Target, the ribonuclease P protein component from Thermodesulfobacteriota: MSRLSEQNEKPFRASHPCQPEKEGPLAAYRLDQRFRPCERLRRRREFDRVYQKGRRLYLPYLKVLLLPNDLGYARLGLSVSRKFGKAVKRNRAKRILREIFRRHKELFPASHDVVLAPRTEILNKRQEEILADLQKLFEKYEKNRSHTHKTL

Starting binder, a 91-residue minibinder: MDLEDKLAEAYFKLPEDEFADVVVREFRRNEGSEPARRRIVEFLETIILYNGDAERGFAALERLERSFPRYREAFRERIEFYRRILEEESR

Backbone model:
Amino acid sequence: MSRLSEQNEKPFRASHPCQPEKEGPLAAYRLDQRFRPCERLRRRREFDRVYQKGRRLYLPYLKVLLLPNDLGYARLGLSVSRKFGKAVKRNRAKRILREIFRRHKELFPASHDVVLAPRTEILNKRQEEILADLQKLFEKYEKNRSHTHKTL
Amino acid sequence: MDLEDKLAEAYFKLPEDEFADVVVREFRRNEGSEPARRRIVEFLETIILYNGDAERGFAALERLERSFPRYREAFRERIEFYRRILEEESR
Repeated sequence: MSRLSEQNEKPFRASHPCQPEKEGPLAAYRLDQRFRPCERLRRRREFDRVYQKGRRLYLPYLKVLLLPNDLGYARLGLSVSRKFGKAVKRNRAKRILREIFRRHKELFPASHDVVLAPRTEILNKRQEEILADLQKLFEKYEKNRSHTHKTL
Repeated sequence: MDLEDKLAEAYFKLPEDEFADVVVREFRRNEGSEPARRRIVEFLETIILYNGDAERGFAALERLERSFPRYREAFRERIEFYRRILEEESR
């Protein structure tokens, strides 16, 4: 029995559902606002890897962890602790973050596993504020990755 | 509350000097744990390079430099490294 069916099925990837079908129009790719199964981090192993090896970034209401992957697209994991609050509040935080990812995939660093760990203050933030903060954070991340690489 | 969460709370809620006090305290408390001490320094790297708060980040690093003479050269090297990166960004 395969314990890692996704990994054990890697012998042939020409038709993976999340791979761009072709070098089609970028506009069509950006208009896809689904949160696809292949874009989700779900396995404990995947979260553990990001927590162990990823770079942590901080906003007053959100911890962001980033780990490069080789997929050509970003994957999203949500880590909302039980200390966050009751299930209704946790589900609302998850919905807010999924909506942001789904509608603004181009904002997220390509070829990264991204874990978002919100604090309860996120429930008081406007979506526009969250987007602006993430945009600035990801822009600095990408800029500084390049500088660190060149300084060897 | 884990180490980075404690540091982040202090960073966002406390004045510069009080945040530096927390950084020094946590660095001292984690004597014998190089991974934990590394995580503290990595937090400061984050606020300097990614949050854009070089003033408070350098203040905390300079406090560590003064508070832990055994590591003074290592902290000086990090401070200079980050300053070079930030100078390149300002061009």

The site centres on a target strand, R55 to L59, with nearby P60 and K63 and a helix bearing K140, Y141, K143 and N144. It mixes basic side chains with aromatic and aliphatic ones, and the binder meets it mainly through helices 1, 3 and 5. All structures and binding outcomes here come from computational prediction, not measurement. Each round applies changes to the incumbent, the best binder so far.

Round 1 combines T46→W, N51→M and E88→H. Predicted annotation: strongly affinity-reducing. In helix 3, binder T46 hydrogen-bonds to the backbone of target R56 and rests against L57 and Y58, while binder N51 bonds to the target Y58 backbone. Binder E88 has no consistent partner. The variant has no reliable placement, so its contacts are unknown, but replacing both small polar groups plausibly loosens the hold on the strand.

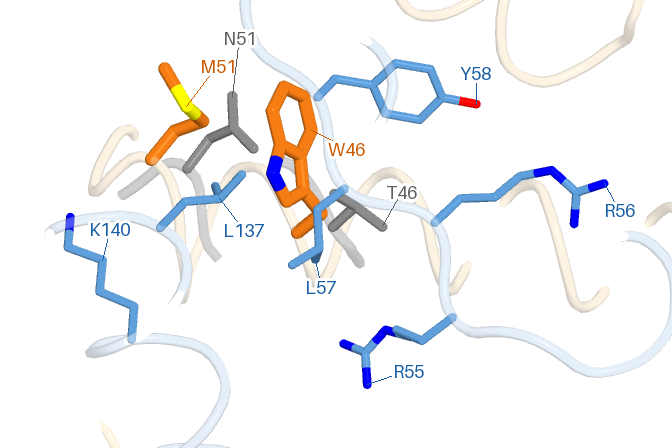
T46→W and N51→M near target R56, L57 and Y58, with old side chains gray, new ones orange and target residues blue. Only one of the repeated predictions is pictured each time, with dashes for its possible hydrogen bonds; the text goes by what most predictions agree on, which may be fewer bonds.

Introduced together in round 2, Y50→W, G52→I and E89→D are a large predicted setback for binding. Binder Y50 lies between target R55 and L57 on the strand and K140, Y141 and N144 on the helix. Loop residue G52 grazes target K140, and helix 5 residue E89 meets target K143 and hydrogen-bonds to N144. No convincing complex emerges. Added bulk and a shorter acid could each spoil the fit.

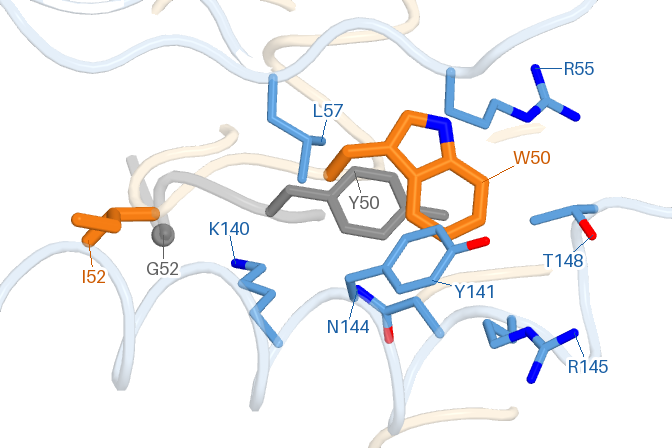
Y50→W and G52→I near target R55, L57, K140, Y141 and N144.

For F43→L, Y50→A and G52→E in round 3, the computed call is much worse. Binder F43, in helix 3, normally leans on target Y58, and alanine at 50 removes the ring spanning strand and helix. The binding geometry becomes uncertain, perhaps because too much aromatic surface is gone.

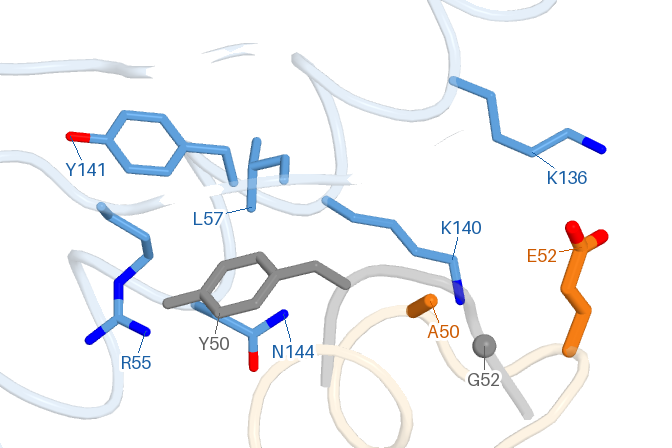
Y50→A and G52→E, overlaid on the earlier pose, near target R55, L57, K140 and Y141.

Given L49→T and N51→M, the round 4 variant is expected to fall short of the incumbent. Binder L49 makes a backbone hydrogen bond to target N144, whereas threonine only brushes K140 and N144. Methionine at 51 touches target Y58 but gives up the bond to its backbone. Binder E45 also loses its salt bridge to target R55. New bridges from binder D2 and E4 to target R56 apparently do not compensate.

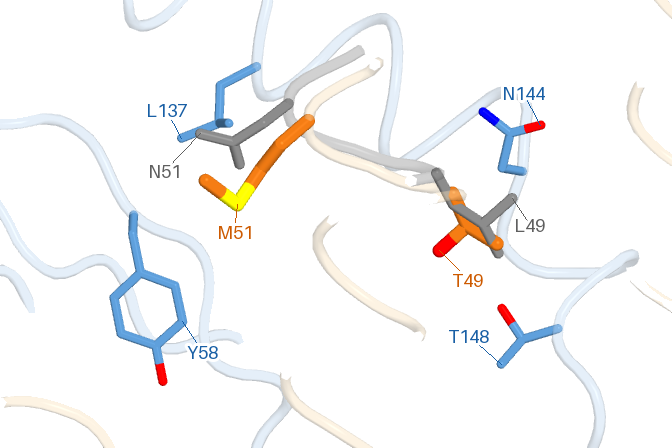
L49→T and N51→M near target Y58, L137 and N144.

With F12→W and F43→H in place, the round 5 binder is predicted to underperform the incumbent by a wide margin. Binder F12, in helix 1, covers target Y58, L59 and P60, and binder F43 also meets Y58. Both replacements are aromatic, yet the variant cannot be placed with confidence. Ring size or polarity may matter here.

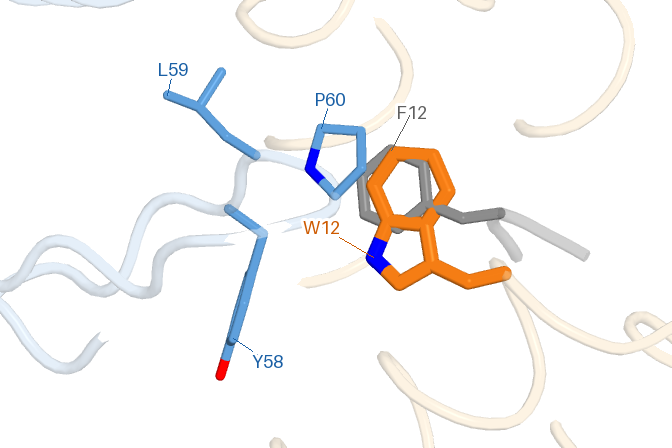
F12→W beside target Y58, L59 and P60.

Round 6 pairs D5→E with F12→L. Predicted annotation: strongly affinity-reducing. Binder D5 forms a salt bridge with target K63, but the longer glutamate merely skims K83 and R119. Leucine at 12 retains target P60 without reaching Y58 or L59. Binder E4 picks up target K63 and a hydrogen bond to Y58, while binder L49 and Y50 lose their links to target N144 and R55, respectively. These conservative substitutions seem to shift the whole interface.

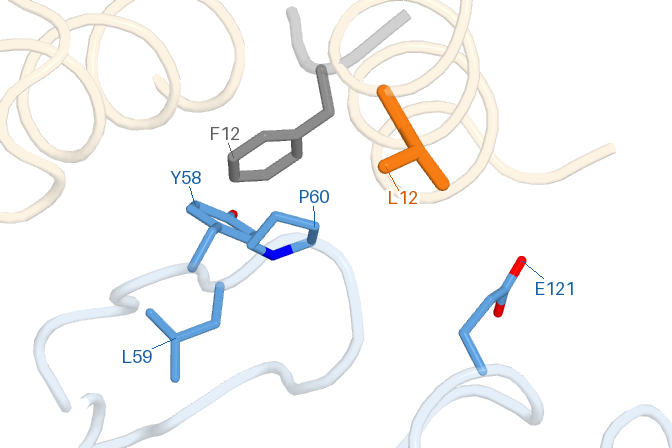
F12→L near target Y58, L59 and P60.

In round 7, E4→K and F12→T together are a major setback for modelled binding. Binder E4 lies against target R56 and Y58, so lysine puts positive charge beside an arginine. Threonine offers far less nonpolar surface than the ring at 12. Either could explain why no dependable pose is found.

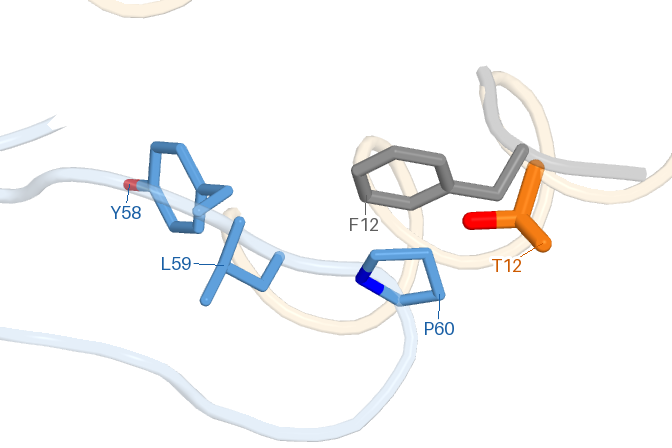
F12→T, overlaid on the earlier pose, near target Y58, L59 and P60.

Round 8 brings A8→Y, T46→W and F81→N, and the computed call is worse. Binder A8 scarcely reaches target Y58, whereas tyrosine presses against it and hydrogen-bonds to the L59 backbone. Tryptophan at 46 keeps target L57 and Y58 but exchanges the backbone bond to R56 for one to Y58. Binder position 81, previously without a steady partner, grazes target H147 and H149. Meanwhile binder F12 loses target Y58, L59 and P60, suggesting that the new rings gain contact at its expense.

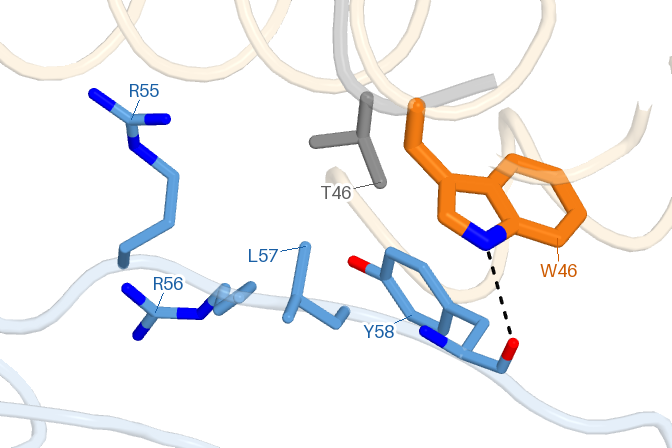
T46→W beside target R55, R56, L57 and Y58.

Given F12→K and E89→L, the round 9 variant is expected to fall far short of the incumbent. Lysine brings charge to the nonpolar patch at target L59 and P60, and a leucine side chain cannot reproduce the hydrogen bond to target N144. These are inferences from the old contacts, as the new arrangement is unresolved.

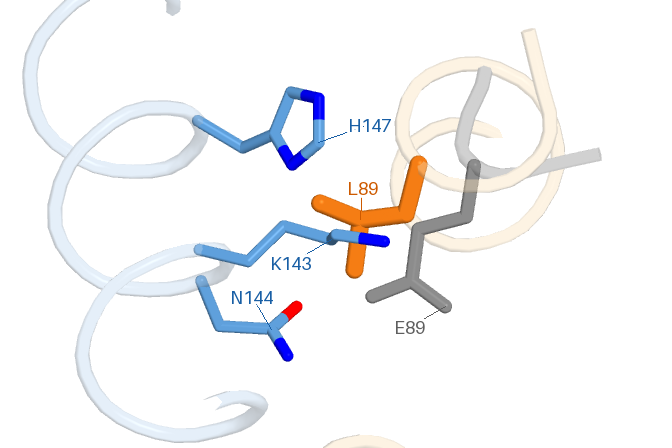
E89→L, overlaid on the earlier pose, near target K143, N144 and H147.

With R38→N and E45→D, both in helix 3, the round 10 binder outperforms the incumbent in predicted binding. Binder R38 has no stable partner, but asparagine sits against target T151 and hydrogen-bonds to the backbone of terminal L152. Aspartate at 45 gives up the salt bridge to target R55. A neutral amide may suit the target's lysine- and histidine-bearing tail better than arginine does, although the changes are not tested separately. Both carry forward.

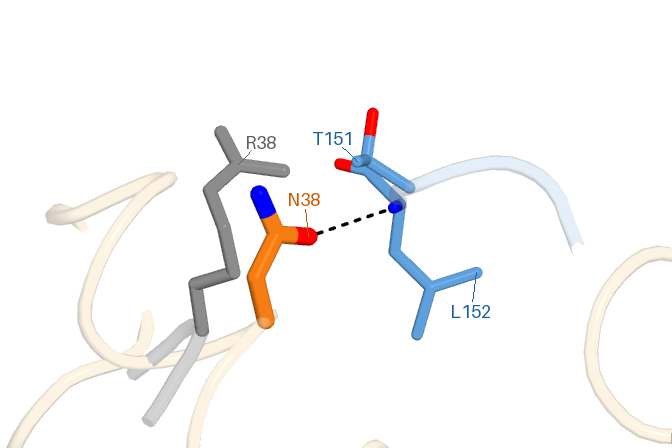
R38→N beside target T151 and L152.

Round 11 makes D2→E and A8→W. Predicted annotation: affinity-enhancing. In the incumbent, binder D2 only just reaches target K63. The longer glutamate forms salt bridges with target R56 and K63 and touches Y51. Binder A8 contacts only target Y58, whereas tryptophan spreads across Y58, L62, K63 and R119 and hydrogen-bonds to the L59 backbone. Binder E4 loses target Y58, but the added reach and buried surface probably outweigh that. The pair joins the incumbent.

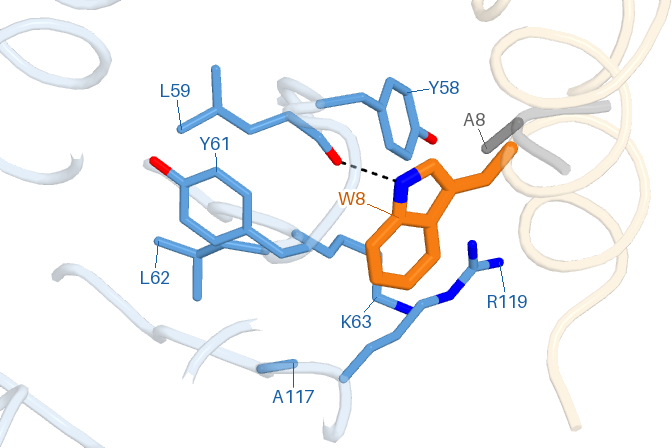
A8→W among target Y58, L59, L62, K63 and R119.

Introduced in round 12, D5→T and L49→F are a severe predicted setback. Threonine removes the charge that pairs with target K63. Phenylalanine enlarges binder L49, which now both rests on target N144 and bonds to it through the backbone. The complex is too uncertain to show whether lost charge or crowding matters more.

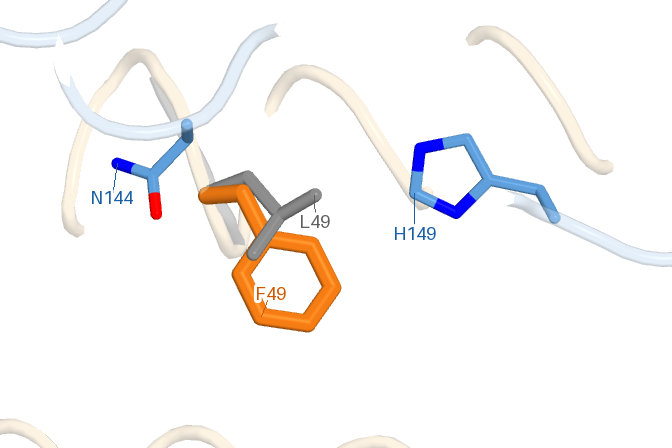
L49→F, overlaid on the earlier pose, near target N144 and H149.

For D5→Y, W8→Y and L49→G in round 13, the computed call is far worse. Tyrosine at 5 finds no lasting partner in place of target K63. Tyrosine at 8 keeps target Y58 and R119 and bonds to the L59 and L62 backbones, but covers less surface than tryptophan. Glycine at 49 largely releases target N144. Binder E2 loses target Y51, R56 and K63, and the contacts binder E4 gains with target Y58 and K63 seem insufficient.

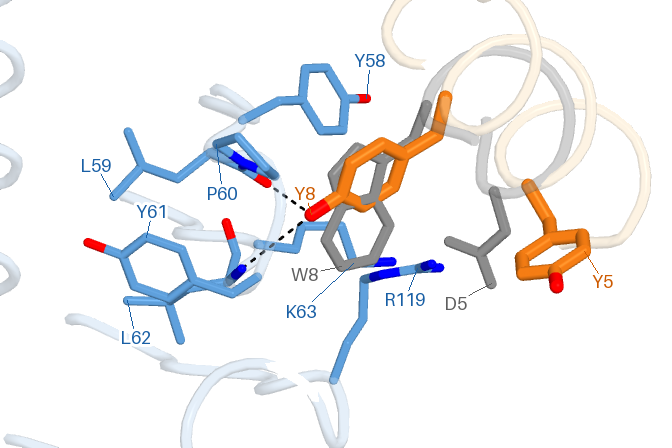
W8→Y and D5→Y near target Y58, L59, L62, K63 and R119.

Given F12→R, A74→L and F81→A, the round 14 variant is expected to trail the incumbent substantially. Arginine at 12 abandons target Y58, L59 and P60. In helix 5, leucine at 74 turns a marginal touch on target L152 into firmer contact with K150 and L152, while position 81 stays only loosely near the tail. Binder E2 again loses its partners. Extra tail contact does not appear to make up for these losses along the strand.

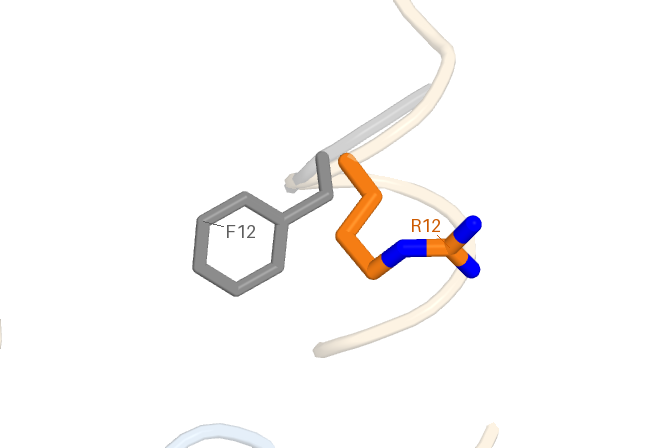
F12→R, with the old binder overlaid on the new pose and no target residue close enough to draw.

With D5→V and F43→A, the round 15 binder is predicted to underperform the incumbent markedly. Neither new side chain holds the target, so the bridge from position 5 to target K63 and the contact from 43 to target Y58 vanish, as do the contacts of binder E2. Binder E4 and E9 pair with target K63 and R119, respectively, but charge pairing alone seems a poor substitute.

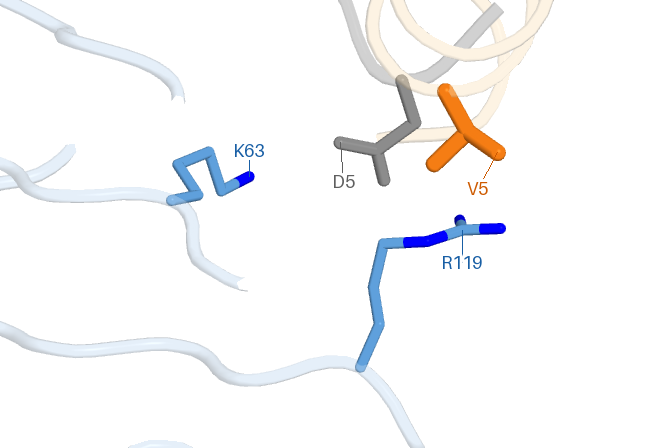
D5→V near target K63 and R119.

Round 16 combines F43→L and F75→L. Predicted annotation: strongly affinity-reducing. The leucines still meet the rings' partners, target Y58 for position 43 and target L152 for 75. Binder E2 slips off target Y51, and binder L49 lies less closely against target N144. These modest differences do not explain so large a drop.

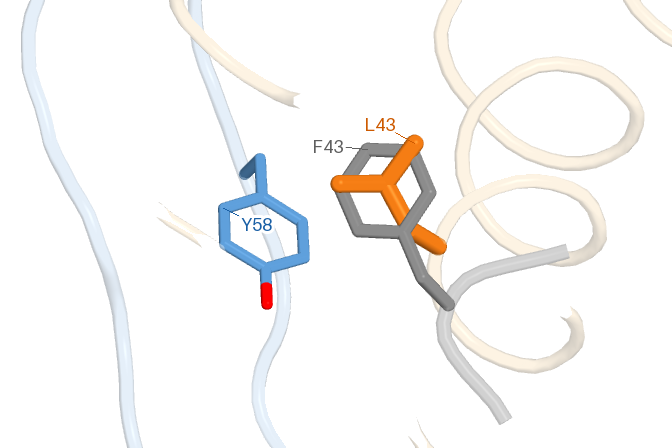
F43→L beside target Y58.

Introduced in round 17, E4→D, E34→R and T46→S are a predicted improvement for binding. Binder E4 only leans on target R56, whereas aspartate bridges to R56 and K63 and hydrogen-bonds to Y58. The shorter acid appears better positioned among these groups. Arginine at 34 firms up a faint contact with target L152. Serine at 46 lets go of target L57 but keeps Y58 and the backbone bond to R56. Binder R39 gains contacts with target Y51 and R56, while binder Y50 loses target N144. All three changes are retained, with their separate contributions unknown.

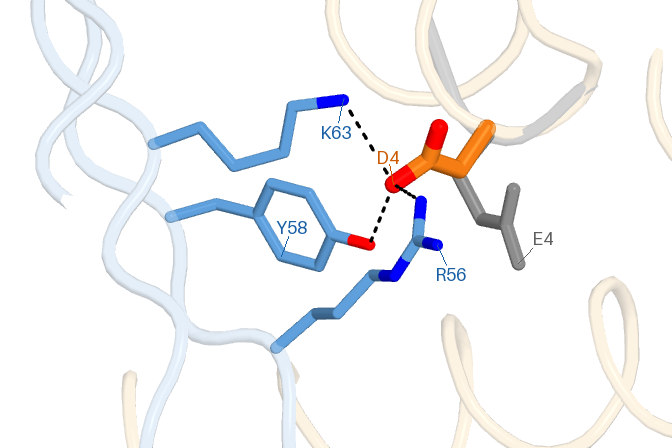
E4→D among target R56, Y58 and K63.

For F43→K and S46→A in round 18, the computed call is much worse. Both residues still touch target Y58, but alanine lacks the hydroxyl that bonds to the target R56 backbone, and lysine adds positive charge near a basic strand. Binder E2 also loses target Y51, R56 and K63. Either change may have unseated that end of the interface.

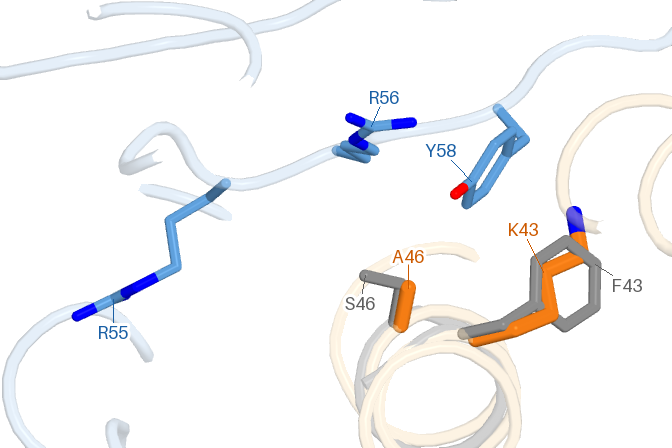
S46→A and F43→K near target R55, R56 and Y58.

The best design overall is the round 17 variant, carrying D2→E, E4→D, A8→W, E34→R, R38→N, E45→D and T46→S. It has a confidently modelled interface and is predicted to bind far better than the starting binder.

Final sequence: MELDDKLWEAYFKLPEDEFADVVVREFRRNEGSRPARNRIVEFLDSIILYNGDAERGFAALERLERSFPRYREAFRERIEFYRRILEEESR

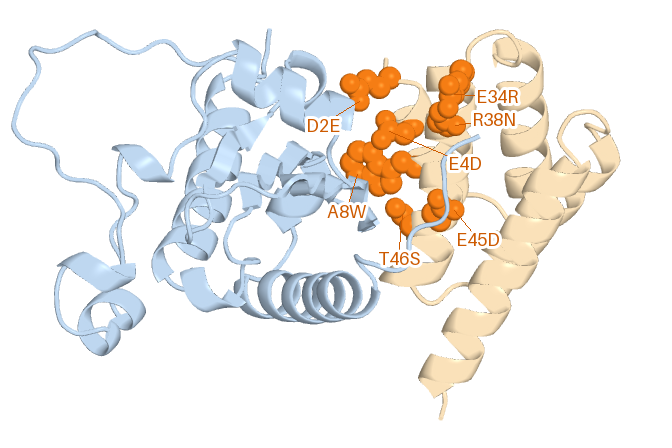
The whole final complex, with the target pale blue, the binder pale orange and side chains differing from the start as orange spheres.

Because every round combines changes, preferences at single positions remain inferences. The predictions favor aromatic cover around target Y58, supplied by binder W8, F12 and F43. Every variant replacing F12 or F43 fares far worse, even with other rings or leucine. They also favor acids of suitable length beside target R56 and K63: glutamate at binder position 2 and aspartate at 4 and 5. Along the strand backbone, small hydrogen-bonding side chains are preferred, with serine or threonine at binder position 46 and asparagine at 51.

Against the target helix from K140 to N144, the predictions favor keeping binder L49, Y50 and E89. At the target's tail, they favor a neutral amide at binder position 38, with R34 and F75 beside target L152. Changes to avoid include positive charge at binder positions 4, 12 or 43, replacement of D5, and substitutions that gain new contacts while displacing the rings or backbone hydrogen bonds that hold the strand.